The target is a MarR family transcriptional regulator from Enterobacterales.

Target sequence: MVNNTELNILKLLASRNDVNWNWYNLDRAMSKRKMDGVGNVARLIRGLSEAGLVDIIPRTPAGMDHYQISEQGSRLLEELDHQDLIQTDLS

Starting binder sequence: SKENRRRVAKQVEELGSLTQQLKNLLDEEGGGPSPEVIELLRQIRDVLIELFSSLDEAEQEQVAKMALSGVSEIVGFTPEEILAEVREALAAN

Modelled complex:
Amino acid sequence: MVNNTELNILKLLASRNDVNWNWYNLDRAMSKRKMDGVGNVARLIRGLSEAGLVDIIPRTPAGMDHYQISEQGSRLLEELDHQDLIQTDLS
Amino acid sequence: SKENRRRVAKQVEELGSLTQQLKNLLDEEGGGPSPEVIELLRQIRDVLIELFSSLDEAEQEQVAKMALSGVSEIVGFTPEEILAEVREALAAN
């Protein structure tokens, strides 16, 4: 089960799939958006990866690991967006 | 001015030194957010703000092209993106 901070990270990753995300640039993007979890990106991404929602691409040969939303993570976001549209229509 | 050019040159040299230290530390520690890496990034940010605060917009663009490629490769932002962030920080005071 993902918490709201993890969910918002998934949304951010999905919003810019043209960005080569790493712990630093993701942390900076989160800070600019005033998201919870600033300073904890590596831990939060590890949790998301363990849940199968983020792919971690190891550094080769040097630098920082990179992140992208997995297919499973994308499907989760699509499922939640569908649920939100149904709820919005009822309100 | 000659004094301004000397100060800029010193700051570009300091940026290069910090960037090399950051690269070495990331390679040694596996690329993670250790306290030492985070502190170096903070120092680099402070140097960038100081460097660009003394330059007009045209000078900022020239210096960014000349001096930011090393930082750019490490942090995953383009020189233009780095400059944009610095400009935001300068505007916020």

All structures and binding outcomes described here are computed predictions, not measurements.

Problem. What does Lys2→Arg, in the binder's first helix, do to the starting design?

Solution. The prediction is essentially unchanged. Neither of these positively charged side chains keeps a lasting contact with the target, and the starting design remains the running best.

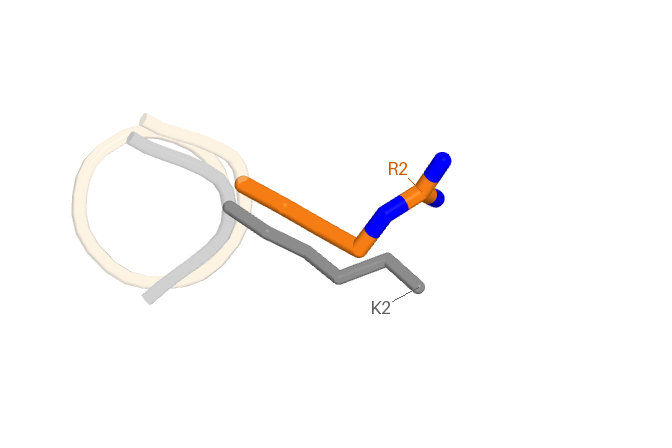
Lys2→Arg, with the old side chain gray and the new one orange; target residues, blue in close-ups, are too distant to appear here. Only one of the repeated predictions is pictured each time, with dashes for its possible hydrogen bonds; the text counts only contacts that most of the models share.

Problem. How does the binder fare with the loop edit Gly32→Tyr?

Solution. It is predicted to bind worse. Gly32 only grazes target Trp23, and with tyrosine the binder cannot be placed reliably. The loop may need glycine's small size or backbone freedom, so Gly32 stays.

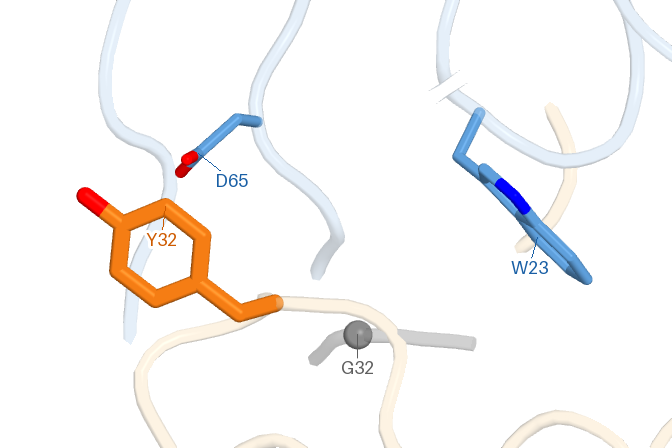
Gly32→Tyr, with target Trp23 and Asp65.

Problem. What follows from Pro33→Asp, next along the same loop?

Solution. This variant comes out behind in the prediction and is dropped. Pro33 rests against target Trp23 and Ala42, whereas aspartate leaves the binding position uncertain. A charged group is probably a poor substitute for a nonpolar ring on this surface.

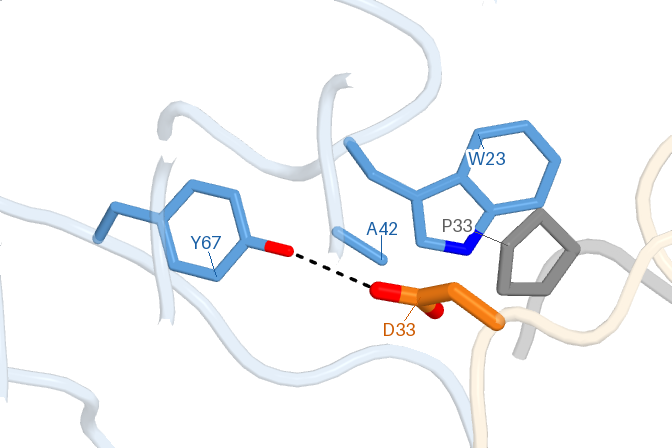
Pro33→Asp, with target Trp23, Ala42 and Tyr67.

Problem. What is the effect of Val37→Pro in the binder's second helix?

Solution. Predicted binding is worse, so valine is retained. Val37 lies against target Trp23, but the variant has no well-defined placement. Proline lacks the backbone amide hydrogen used in helical hydrogen bonds and may distort this stretch.

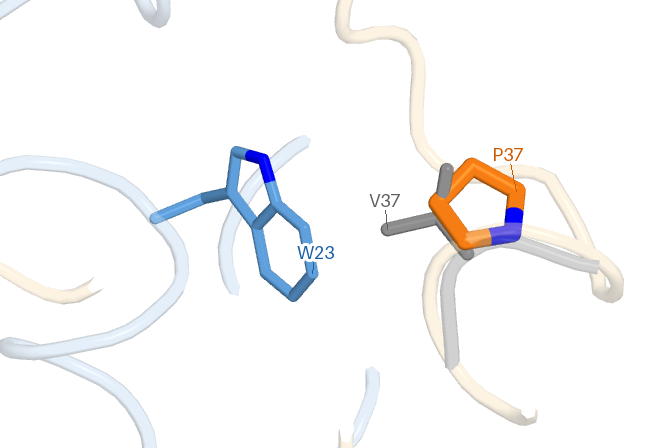
Val37→Pro, overlaid on the earlier pose beside target Trp23.

Problem. How does Leu41→Ile, a turn further along that helix, compare?

Solution. It comes out about level in the prediction, and Leu41 stays. Both isomers press against target Trp23 and Tyr24, suggesting that this aromatic patch accepts either shape. A salt bridge from binder Glu88 to target Lys32 disappears at no evident cost.

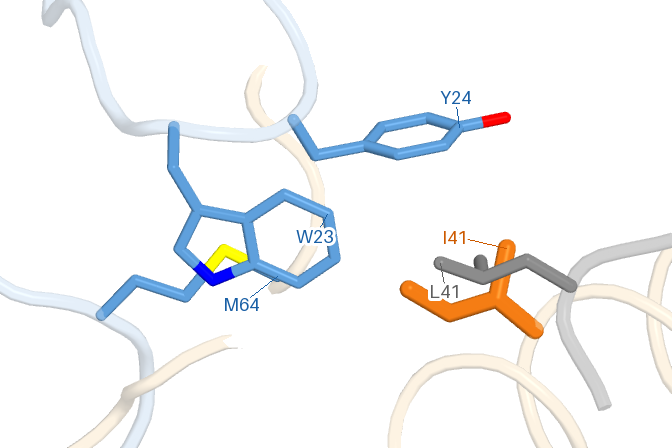
Leu41→Ile, with target Trp23, Tyr24 and Met64.

Problem. What happens with Gly31→Leu, in the loop before the binder's second helix?

Solution. The variant is predicted to bind worse and is set aside. The backbone of Gly31 hydrogen-bonds to target Trp23, while with leucine no dependable arrangement emerges. A side chain here may hinder the loop shape that this bond requires.

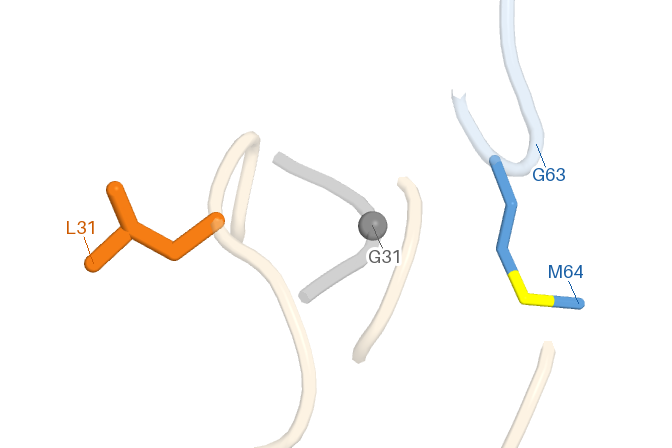
Gly31→Leu, overlaid on the earlier pose with target Gly63 and Met64.

Problem. What does Ser34→Thr do in that same loop?

Solution. It comes out ahead in the prediction and becomes the running best. Neither residue holds a contact with the target, so the contacts do not explain the gain. Threonine keeps the hydroxyl and adds a methyl group, which might steady the loop, but that is conjecture.

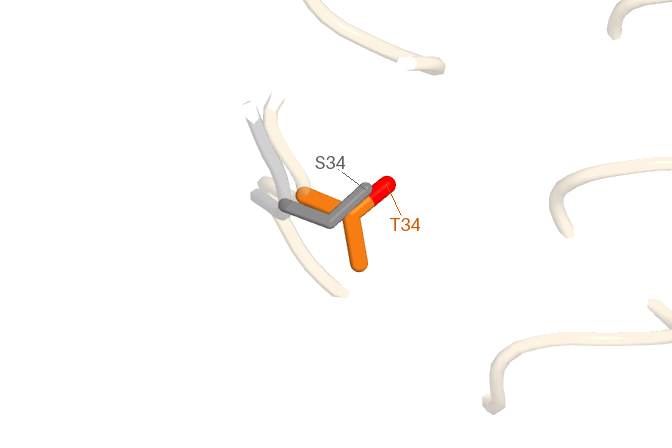
Ser34→Thr, with no target residue near enough to draw.

Problem. With Thr34 carried forward, how does Val75→Leu in the binder's third helix fare?

Solution. Predicted binding is about the same, and valine stays. Val75 sits against target Tyr24, and its backbone hydrogen-bonds to target Asn22 and Asn25. Leucine keeps the Tyr24 and Asn22 contacts but loses the bond to Asn25, while binder Phe77 gains contact with Tyr24. The loss and gain may offset each other.

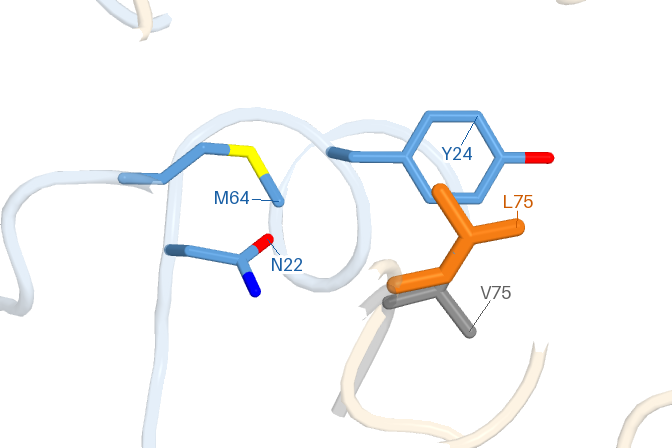
Val75→Leu, with target Asn22, Tyr24 and Met64.

Problem. What comes of Leu26→Tyr in the binder's first helix?

Solution. The variant falls far behind in the prediction and is discarded. Leu26 makes a nonpolar contact with target Met64, and with tyrosine the binder's position becomes doubtful. The larger, rigid ring and its polar hydroxyl probably fit this site poorly.

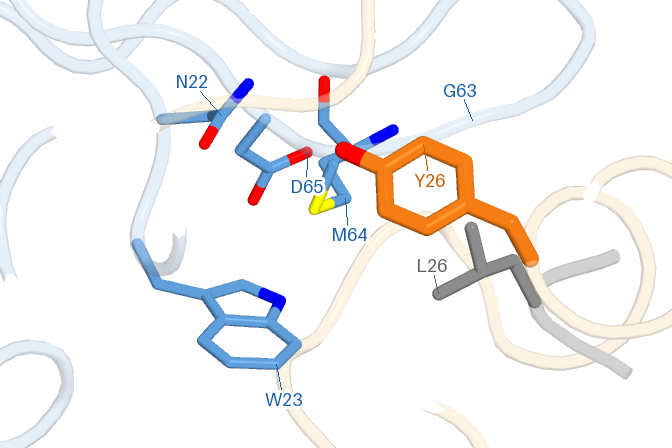
Leu26→Tyr, overlaid on the earlier pose with target residues including Trp23, Gly63 and Met64.

Problem. How does the binder respond to the loop edit Pro33→Leu?

Solution. It is predicted to bind far worse, so proline remains. The fit of Pro33 against target Trp23 and Ala42 gives way to an unreliable complex. Since both aspartate and leucine fall behind, nonpolar character alone seems insufficient, and proline's compact ring or constrained backbone probably matters.

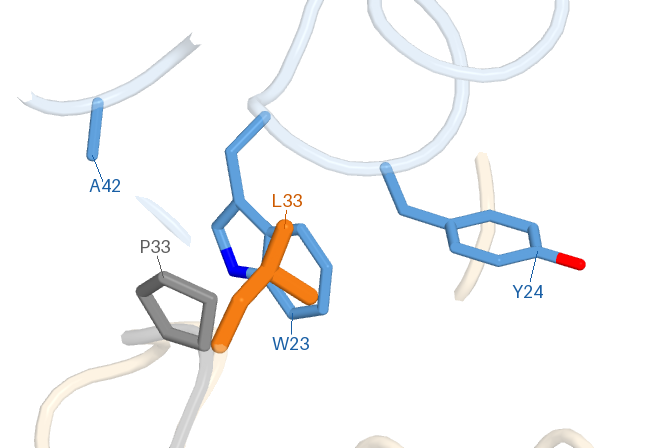
Pro33→Leu, overlaid on the earlier pose with target Trp23, Tyr24 and Ala42.

Problem. What is the result of Val75→His in the binder's third helix?

Solution. Histidine comes out behind in the prediction and is not kept. Valine provides packing against target Tyr24 and backbone bonds to target Asn22 and Asn25, but the variant finds no convincing position. Given that leucine is tolerated, the site appears to prefer an aliphatic side chain to a polar ring.

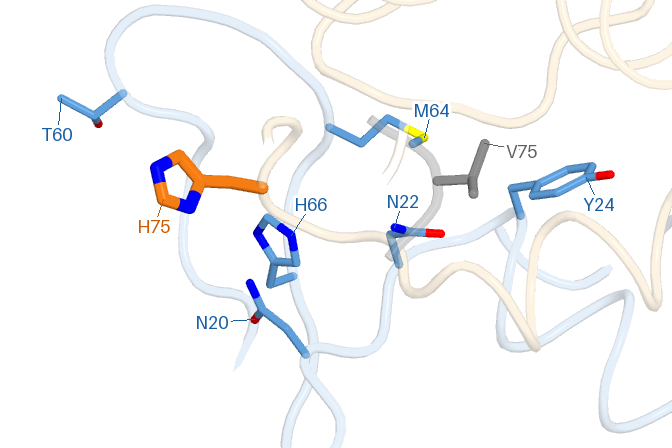
Val75→His, overlaid on the earlier pose with target residues including Asn22, Tyr24 and Met64.

Problem. What about Gly76→Tyr, in the loop after that helix?

Solution. Predicted binding is much worse, and glycine stays. The Gly76 backbone hydrogen-bonds to target Asn25, whereas the tyrosine variant cannot be placed with confidence. Glycine may permit a turn or a close approach that a bulky residue prevents.

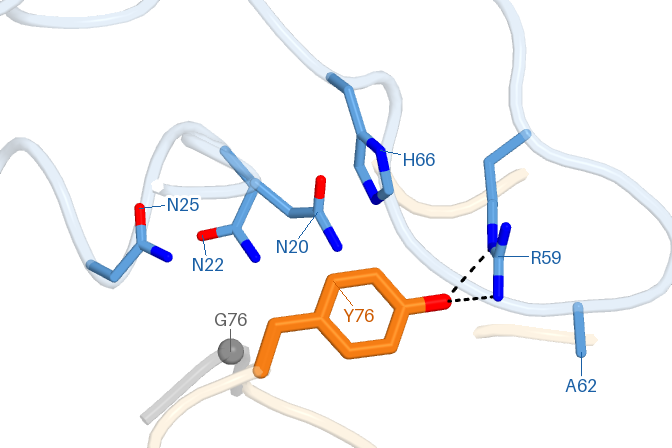
Gly76→Tyr, with target residues including Asn22, Asn25 and Arg59.

Problem. What does Phe77→Lys do at the binder's next loop position?

Solution. This variant lands far behind in the prediction and is dropped. Phe77 leans on target Asn25 and Arg28, and with lysine the binding arrangement is unclear. The edit removes a broad nonpolar surface and would put a positive charge near Arg28, and either could be responsible.

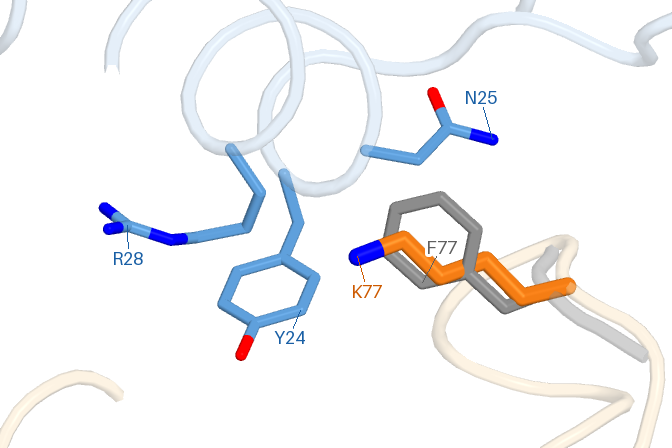
Phe77→Lys, overlaid on the earlier pose with target Tyr24, Asn25 and Arg28.

Problem. What does Phe77→Met do at the same position?

Solution. It is predicted to bind far better and becomes the running best. Met77 keeps the contacts with target Asn25 and Arg28 and also reaches target Tyr24, while binder Glu85, in the fourth helix, now settles against Arg28. Methionine is flexible like lysine but uncharged, so it may follow this surface more closely than a rigid ring without repelling the arginine.

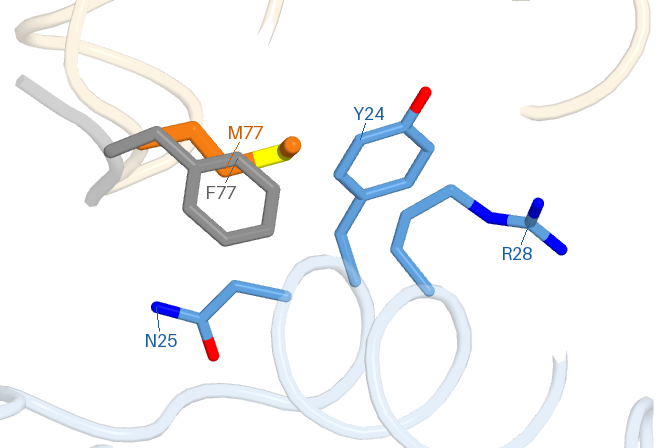
Phe77→Met, with target Tyr24, Asn25 and Arg28.

Problem. With Thr34 and Met77 in place, what is the effect of Leu90→Ile in the binder's fourth helix?

Solution. The variant roughly ties with the running best in the prediction, and Leu90 is retained. Neither isomer touches the target consistently, which is probably why the exchange matters little.

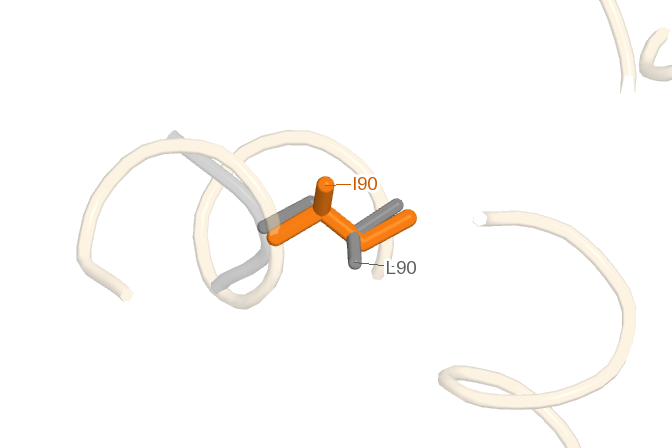
Leu90→Ile, with no target residue close enough to show.

Problem. How does Leu26→Asp in the binder's first helix compare?

Solution. It comes out far behind in the prediction, so leucine stays. Where Leu26 nestles against target Met64, aspartate only brushes target Ala62, Gly63 and Met64. Neighbouring binder Asp27 also loses its backbone hydrogen bond to target Arg59, its packing against Ala62 and its hydrogen bond to the Gly63 backbone. Together with the tyrosine variant, this suggests that a medium-sized nonpolar side chain anchors the helix to this target loop.

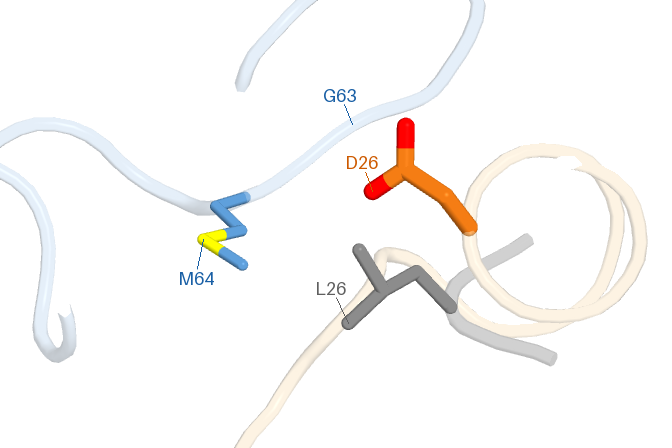
Leu26→Asp, with target Gly63 and Met64.

The best design overall carries Ser34→Thr/Phe77→Met. It is predicted to bind far better than the starting design, and its interface is modelled with confidence.

Final binder sequence: SKENRRRVAKQVEELGSLTQQLKNLLDEEGGGPTPEVIELLRQIRDVLIELFSSLDEAEQEQVAKMALSGVSEIVGMTPEEILAEVREALAAN

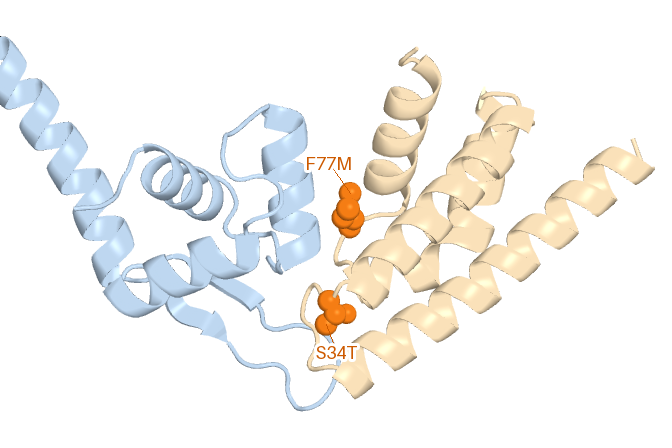
The whole final complex, with the target pale blue, the binder pale orange and the side chains of Ser34→Thr/Phe77→Met as orange spheres.

The predictions favor a binder that covers target Trp23 and Tyr24 with modestly sized nonpolar side chains. On the binder, that means proline at 33, valine at 37, leucine or isoleucine at 41, and valine or leucine at 75. They also favor flexible, uncharged Met77 across target Tyr24, Asn25 and Arg28, with binder Glu85 against that arginine. Binder Leu26 is preferred against target Met64, where it appears to support the contacts of binder Asp27 with the target loop.

In the binder's loops, the predictions favor glycine at 31 and 76, whose backbones hydrogen-bond to target Trp23 and Asn25 respectively, along with glycine at 32 and, for no reason visible in the contacts, threonine at 34. They argue against bulky replacements for those glycines, aspartate or leucine at 33, proline at 37, and charged groups or polar rings at the nonpolar contacts, as seen with aspartate or tyrosine at 26, histidine at 75 and lysine at 77.